# A helical minibinder against flavin reductase

The starting design is an 86-residue minibinder that rests two of its helices against a flavin reductase from Lactobacillaceae. All structures and binding outcomes described here come from computation, not measurement.

Target sequence: MTLHLVGLVGNNAPKSYNRDLLKYLQTHFADQVQLDIAEISDIPLFNEANLETVPASVTKLADQLTAADGIIIATAEYDHAIPAALKSAIEWLSTVAHPFTTKPVMIVGASLGVQGTARAQDNLRQILNSPGVNAFVMPGYEFLLSNAPQQFDENGQLTNEKTIGFLNECFDHYQKFVADNLEDLKLVRQA

Starting design: SKREKIKKIFEAFDPENPGSLEEFREKLEKELDPKELKVAMRMLERFVEDSDEEGFKKNLEFLIRYLFRQFMVLYELYQEEFKEKQ

Co-folded model of the target and the binder:
Amino acid sequence: MTLHLVGLVGNNAPKSYNRDLLKYLQTHFADQVQLDIAEISDIPLFNEANLETVPASVTKLADQLTAADGIIIATAEYDHAIPAALKSAIEWLSTVAHPFTTKPVMIVGASLGVQGTARAQDNLRQILNSPGVNAFVMPGYEFLLSNAPQQFDENGQLTNEKTIGFLNECFDHYQKFVADNLEDLKLVRQA
Amino acid sequence: SKREKIKKIFEAFDPENPGSLEEFREKLEKELDPKELKVAMRMLERFVEDSDEEGFKKNLEFLIRYLFRQFMVLYELYQEEFKEKQ
Repeated sequence: MTLHLVGLVGNNAPKSYNRDLLKYLQTHFADQVQLDIAEISDIPLFNEANLETVPASVTKLADQLTAADGIIIATAEYDHAIPAALKSAIEWLSTVAHPFTTKPVMIVGASLGVQGTARAQDNLRQILNSPGVNAFVMPGYEFLLSNAPQQFDENGQLTNEKTIGFLNECFDHYQKFVADNLEDLKLVRQA
Repeated sequence: SKREKIKKIFEAFDPENPGSLEEFREKLEKELDPKELKVAMRMLERFVEDSDEEGFKKNLEFLIRYLFRQFMVLYELYQEEFKEKQ
């Protein structure tokens, strides 16, 4: 069976190297998986006072993530943490639908500077591990893209062979991680 | 508590000790139903098979705690599905 993955663009800037990472994976592995890319730009700021009037954009994203076999989150790093827009989207999702619960998640990240979003990725692991979210983040295979403007050519393609090789290795392991999770859930749910 | 008993069983696993996998199974059988045990064993065996020996050795404590957490999420969330009708 072809795995269905959703790649969540982890910032709401119109230009996003994190979107470019997800597009690379989408194109490169197109004959192995179906990877759909989801945006968070339409998700309003989370406010618990608005729970009785959940925005349609939140419901649409929740349905998309719920249907996925696995999720990839490509996060930016703002002030050593995930962007507020991403945190707000997760707050909506963990309150209204719980699409992350037992869901395999791979974290990647692209930064303008040298950090490769390392601190944001640690921050995100804590958030995803919380009981309200309960995601299954793949251990190891941590992909961090430093100096992102220099990593892509004019066509949006990654150019460094070692970087490409490691990203592909991470994704190959993630496919196995997702497939193994589906088998585990099948065993849990058999009558 | 059962959670603490299961945690200690996971934390005691040593891939360099012959028989540690069977000891893990024997101890967990006392705490888990057959389907729960099968899932725990699949998680651990898969993990052991996928790790190189030196990488696993260096990261054992972290990786075992990670496996324990994954298992407990499934165990606690799906207890009704693990257990069939009486």

On binder helix 3, Lys38, Val39 and Arg42 lie against target Leu187, while Arg42 forms a salt bridge with target Asp184, and Arg46 with both Asp180 and Asp184. Helix 4 follows a target loop. Its Tyr66 and Arg69 hydrogen-bond to the loop's backbone, and its Gln70, Val73 and Leu74 gather around target Phe136. Farther along, binder Tyr78 meets target Val188.

Each mutant is made from, and compared with, the best design so far, called the template. Residues cited with numbers above 100 belong to the target, and the rest to the binder.

## The aspartate pair and the central loop

The first mutant combines Arg46→Val with Leu77→Phe and is predicted to diminish binding. Valine cannot replace the arginine's salt bridges to target Asp180 and Asp184, and phenylalanine adds bulk where leucine only grazes Thr102. The lost charge is a plausible cause, but the changes are not separated and the mutant cannot be placed reliably.

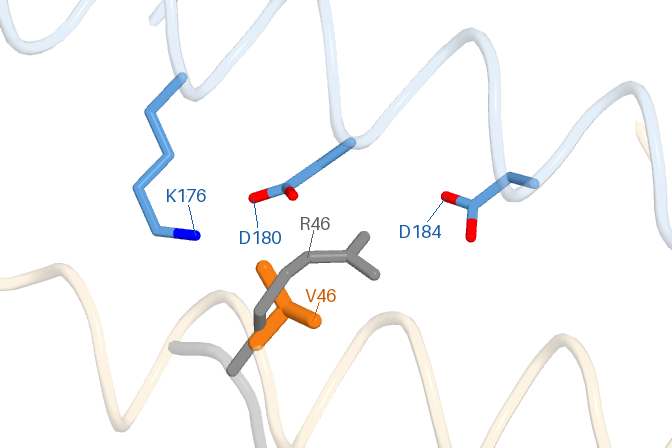
Arg46→Val beside target Asp180 and Asp184, with the old side chain in gray, the new one in orange and target residues in blue. The close-ups each come from a single predicted structure, whose polar contacts are dashed; some don't hold up in repeat predictions, and the text doesn't count them.

With Tyr66→Arg, Arg69→Asn and Phe82→Glu, predicted affinity falls sharply. In the template, Tyr66 bonds to the backbone of target Val137, Arg69 bonds to Asn129, Asn134 and Ala135, and Phe82 has no lasting contact. No dependable complex emerges. Asparagine is probably too short to maintain the Arg69 network, though any of the three changes may contribute.

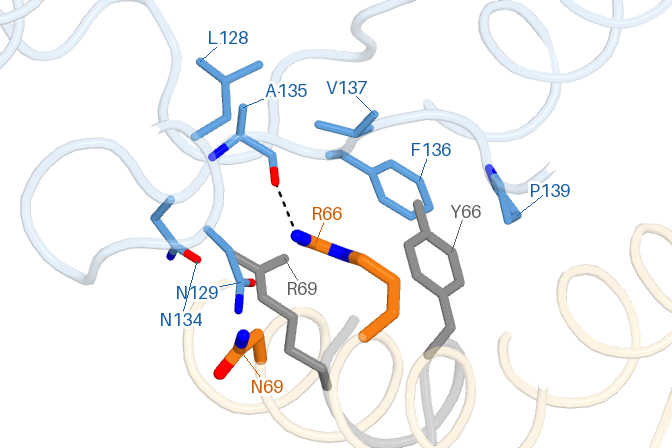
Tyr66→Arg and Arg69→Asn near target Asn129, Asn134, Ala135 and Val137.

Tyr66→Glu, made alone, is predicted to boost binding, and this mutant becomes the template. The tyrosine's contacts with target Val137 and Pro139 give way to a hydrogen bond with Asn129. Nearby, Phe62 now meets target Arg125, Leu63 meets Pro139, and Gln70 bonds to the Val137 backbone. The smaller side chain may let its neighbours settle closer.

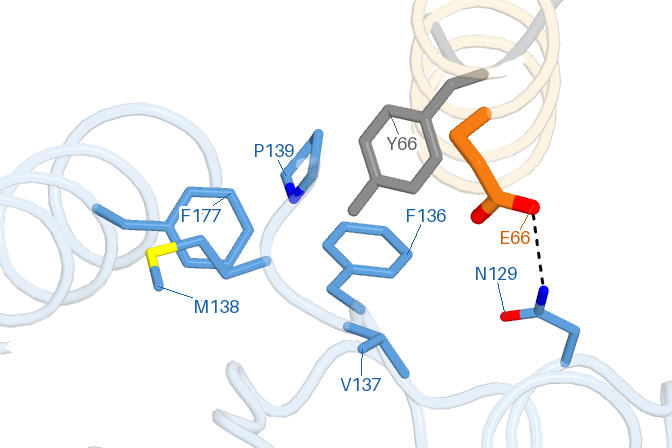
Tyr66→Glu among target Asn129, Val137 and Pro139.

## Around target Leu187 and Arg125

The Val39→Lys mutant is expected to be a much weaker binder. Val39, on helix 3, makes a nonpolar contact with target Leu187, and with lysine there the binder finds no well-defined position. A long, charged side chain probably fits poorly against a leucine, which offers nothing to compensate for the water that the charge must shed.

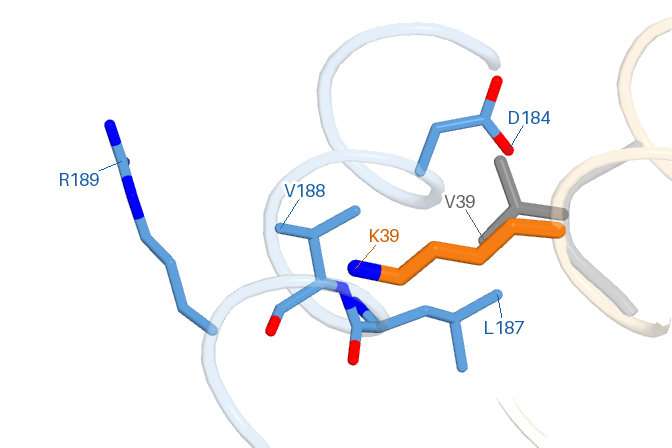
Val39→Lys overlaid on the template's pose, near target Asp184, Leu187 and Val188.

Pairing Phe62→Tyr with Phe82→Leu raises predicted affinity greatly, and both changes are carried forward. Tyr62 keeps the ring's contact with target Arg125 and adds a hydrogen bond to Asn129, while Leu82 reaches Ala191 from a previously idle position. Glu66 gains a salt bridge to Arg125 and Lys35 a bond to the Leu187 backbone, although Gln70 loses its bond to Val137. Helix 4 seems better secured at both ends, but neither change can be credited alone.

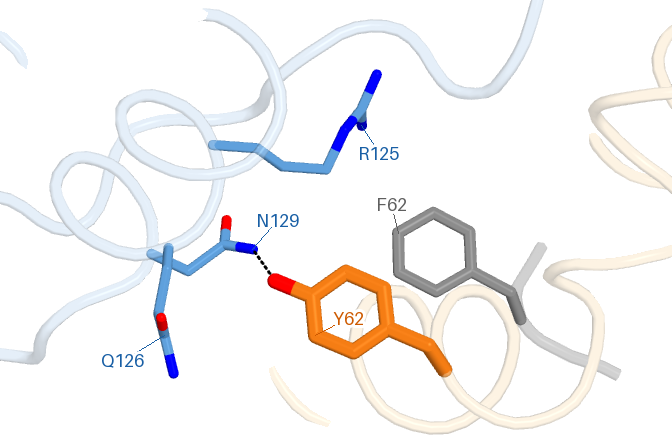
Phe62→Tyr beside target Arg125 and Asn129.

## Along helices 3 and 4

Met43→Asn together with Glu81→Gln is predicted to diminish binding severely. Either residue at 43 only brushes target Asp184, whereas Glu81's contact with Arg189 becomes marginal with glutamine. The binder shifts, losing the Arg42 salt bridge to Asp180 and the Lys35 bond to Leu187. The local differences are small and do not explain which change drives the movement.

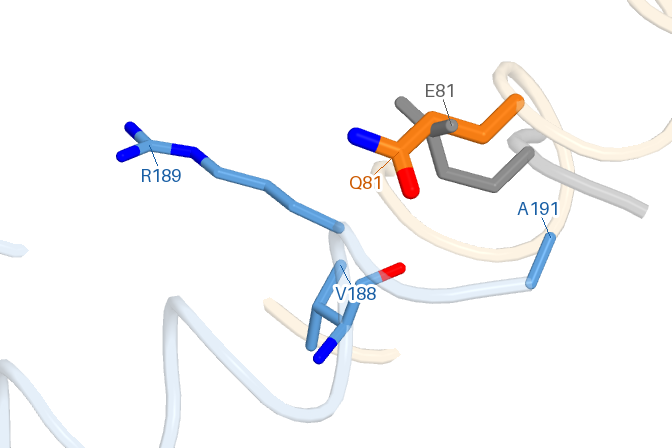
Glu81→Gln near target Val188, Arg189 and Ala191.

Predicted affinity drops steeply with Glu66→Arg. The template's glutamate pairs with target Arg125 and hydrogen-bonds to Asn129, while the mutant has no trustworthy docked arrangement. Reversing the charge would put two arginines close together, so repulsion and added length are reasonable explanations.

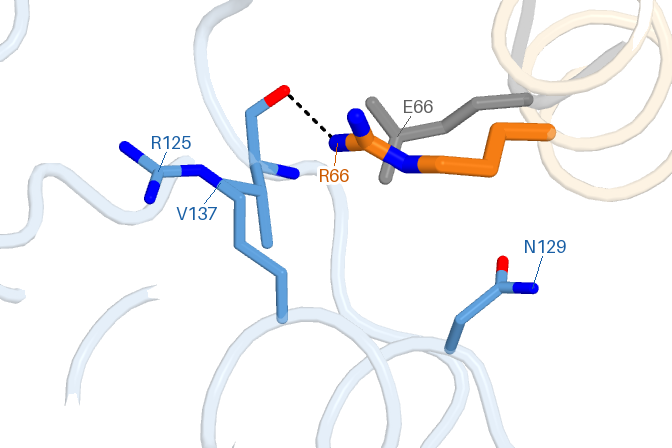
Glu66→Arg facing target Arg125, Asn129 and Val137.

A mutant carrying Val39→Gln, Arg69→His and Gln70→Tyr is expected to bind far more weakly. It alters the nonpolar contact with target Leu187, the hydrogen bonds around Asn129 and the contact with Phe136 all at once. Histidine lacks arginine's reach and tyrosine may crowd the loop, but the complex is too uncertain to check either idea.

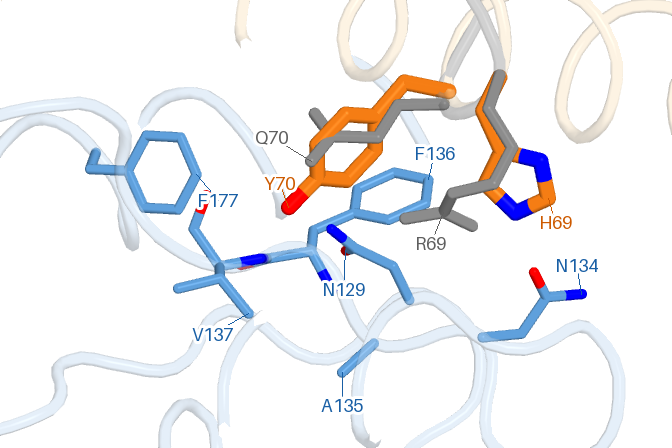
Arg69→His and Gln70→Tyr overlaid on the template's pose, near target Asn129, Asn134 and Phe136.

Phe47→Leu and Tyr62→Phe bring a large fall in predicted affinity. Leucine gives up Phe47's contact with target Pro139. Without its hydroxyl, residue 62 no longer bonds to Asn129 and scarcely reaches Arg125. The binder moves, and the Glu66 salt bridge breaks. This fits a useful role for the hydroxyl, though the loss at 47 could matter as much.

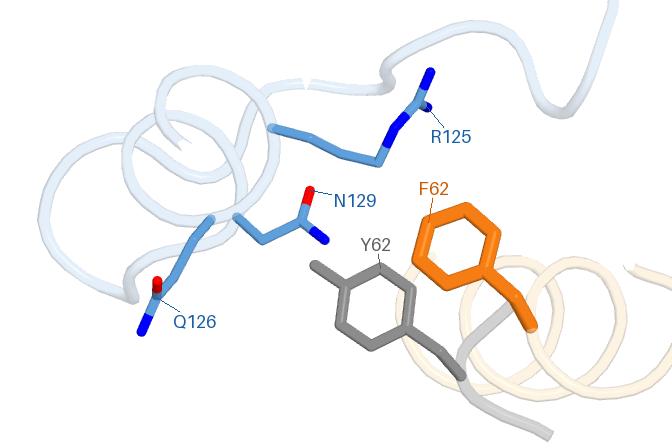
Tyr62→Phe beside target Arg125 and Asn129.

The single change Glu81→Leu is predicted to weaken binding greatly. Glu81, late in helix 4, lies against target Arg189, and the mutant yields no reliable bound structure. Removing an acid beside an arginine may cost an attraction that leucine does not repay in this template.

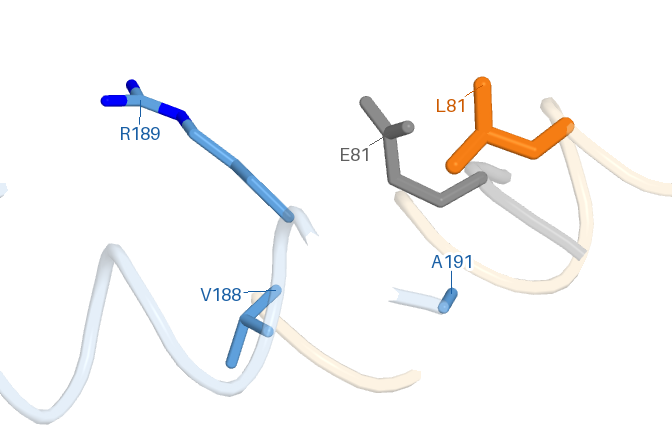
Glu81→Leu overlaid on the template's pose, near target Val188 and Arg189.

Combining Phe47→Asn, Phe56→Met and Glu66→Asp gives a much weaker predicted binder. Asn47 only skims target Pro139, and neither residue at 56 holds a steady contact. Aspartate keeps the charge at 66 but, being one carbon shorter, hardly reaches Arg125 or Asn129. Binder Asp50 also trades its bond to His173 for a backbone hydrogen bond with Tyr141. Lost reach at 47, 66 or both is the likely cost.

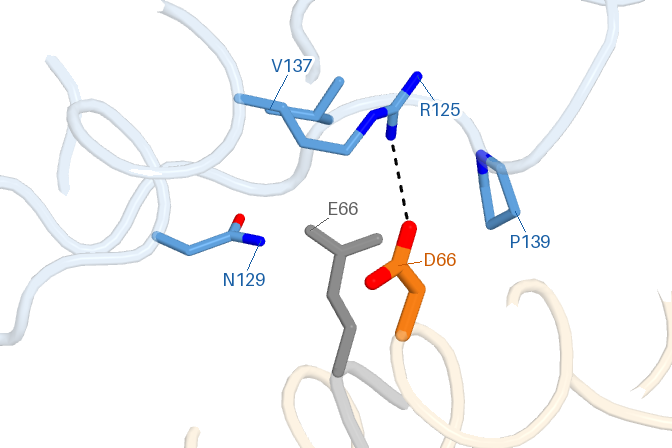
Glu66→Asp near target Arg125, Asn129 and Pro139.

When Arg46→Asn accompanies Arg69→Leu, predicted affinity plunges. Arg46 bridges target Asp180 and Asp184 and leans on Phe177, while Arg69 bonds to Asn129 and the adjoining loop. Asparagine is uncharged and a leucine side chain cannot hydrogen-bond, so both polar anchors are presumably lost, although the mutant's placement is unresolved.

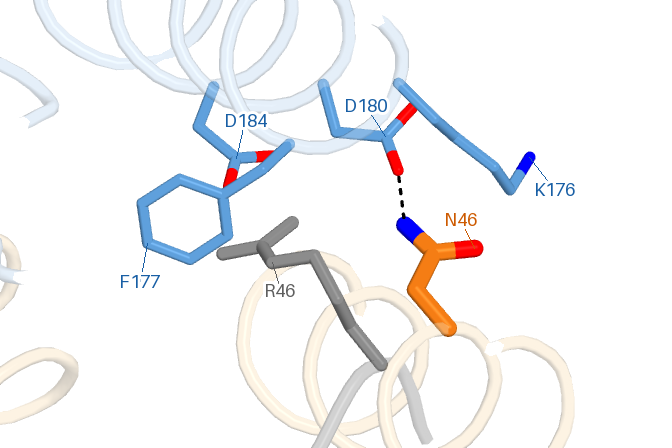
Arg46→Asn beside target Phe177, Asp180 and Asp184.

## The target's C-terminal end

Glu36→Met with Glu81→Leu is predicted to boost binding, and the pair enters the template. Unlike Glu36, Met36 reaches target Val188, and Leu81 lies against both Val188 and Arg189. Gln70 regains its bond to Val137, while the Arg42 bridge to Asp180 and the Phe47 contact with Pro139 lapse.

Leu81 alone fares very poorly in the same template, so its effect depends on position 36. The two nonpolar side chains may form a shared patch around Val188. Met36 is not tested by itself.

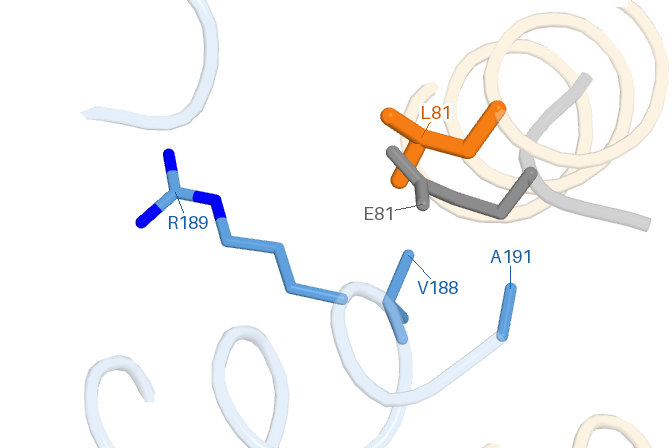
Glu81→Leu beside target Val188, Arg189 and Ala191.

Predicted affinity rises with Lys35→Ile, Asp52→Lys and Leu63→Ile, and all three are kept. Ile35 retains contact with target Leu187 but gives up the lysine's hold on Gln190. Ile63 meets Gly140 as well as Pro139, and residue 52 has no steady partner before or after. Arg42 again bridges Asp180 and Asp50 bonds to His173, while Tyr62 leaves Arg125. The gain cannot be assigned to one change.

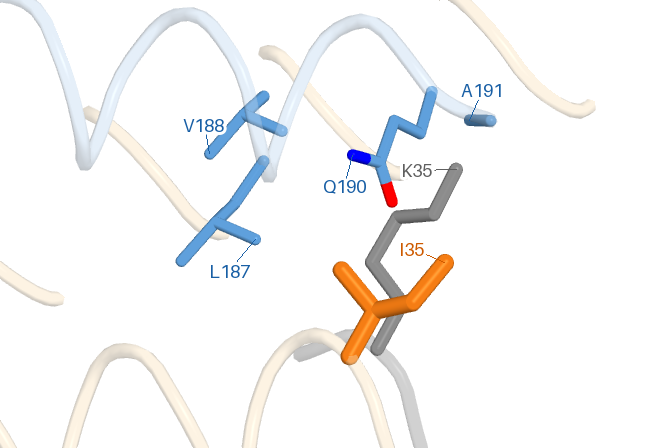
Lys35→Ile near target Leu187 and Gln190.

## Around target Pro139 and the edges of the site

Ile63→Val leaves predicted binding essentially unchanged, so the template keeps isoleucine. Valine still touches target Pro139 but not Gly140, and Glu66 picks up a contact with Pro139. Either the Gly140 contact matters little or the new one offsets its loss.

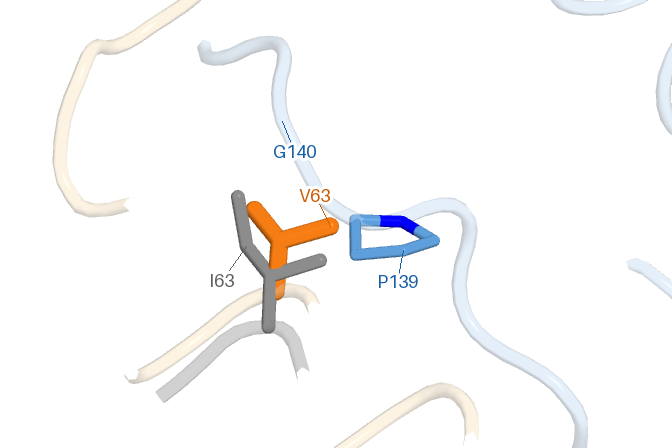
Ile63→Val beside target Pro139 and Gly140.

The mutant with Glu53→Ile and Tyr78→His is expected to bind about as well as the template, which stays in place. Isoleucine removes a negative charge from the binder's loop near target Glu169. Histidine exchanges the tyrosine's packing against Val188 and Ala191 for a hydrogen bond to the Val188 backbone. The effects may each be small, or they may cancel.

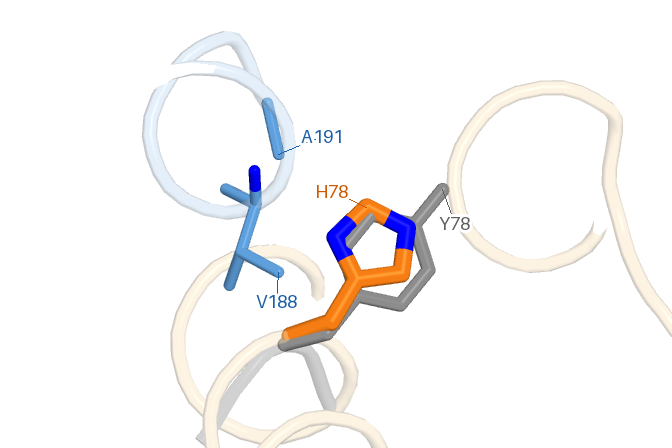
Tyr78→His near target Val188 and Ala191.

Together, Glu53→Pro, Gly55→Gln and Glu66→Phe are predicted to diminish binding. The new loop residues make little or no contact. Phe66 nestles against target Val137, Pro139 and Phe177 but cannot bond to Asn129, and the Arg42–Asp180, Asp50–His173 and Phe56–Gly140 contacts disappear. As with tyrosine, a ring at 66 seems less useful than glutamate, though the loop changes may share the cost.

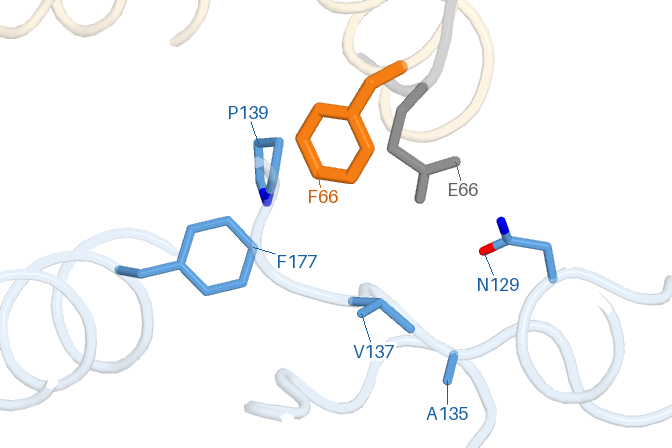
Glu66→Phe among target Asn129, Val137, Pro139 and Phe177.

## The interface as a whole

The best design overall carries Lys35→Ile, Glu36→Met, Asp52→Lys, Phe62→Tyr, Leu63→Ile, Tyr66→Glu, Glu81→Leu and Phe82→Leu. It is expected to be a far stronger binder than the start, and its interface is modelled with confidence.

Final design: SKREKIKKIFEAFDPENPGSLEEFREKLEKELDPIMLKVAMRMLERFVEDSKEEGFKKNLEYIIRELFRQFMVLYELYQELLKEKQ

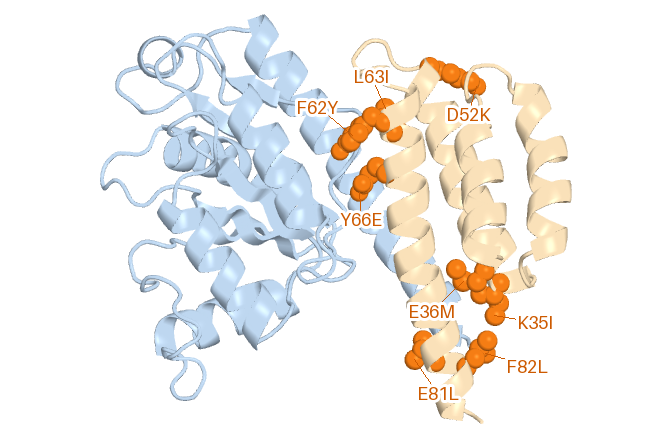
The final complex, with the target in pale blue, the binder in pale orange and side chains that differ from the start as orange spheres.

The predictions favor long polar side chains around target Asn129: glutamate at binder position 66, and arginine at 69 to reach Asn134 and the Ala135 backbone as well. Tyrosine at 62 also appears helpful, though it is not among the final design's main contacts. Arginines at 42 and 46 complement target Asp180 and Asp184. Of these positions only 66 is tested alone, so the others rest on combined changes or modelled contacts.

Around this polar centre, the predictions favor nonpolar packing. Binder Ile35 and Val39 cover target Leu187, Val73 and Leu74 join Gln70 at Phe136, and isoleucine or valine at 63 suits Pro139. In the binder's loop, Phe56 lies against target Gly140 and Tyr141, with Lys57 bridging to Glu142. Leu77, Tyr78 and Leu81 surround target Val188, with Leu81 favored only in the company of Met36.

The predictions argue against lysine at 39 and arginine at 66. More tentatively, they also disfavor an aromatic ring or a shorter acid at 66, and smaller, uncharged replacements for the arginines at 46 and 69.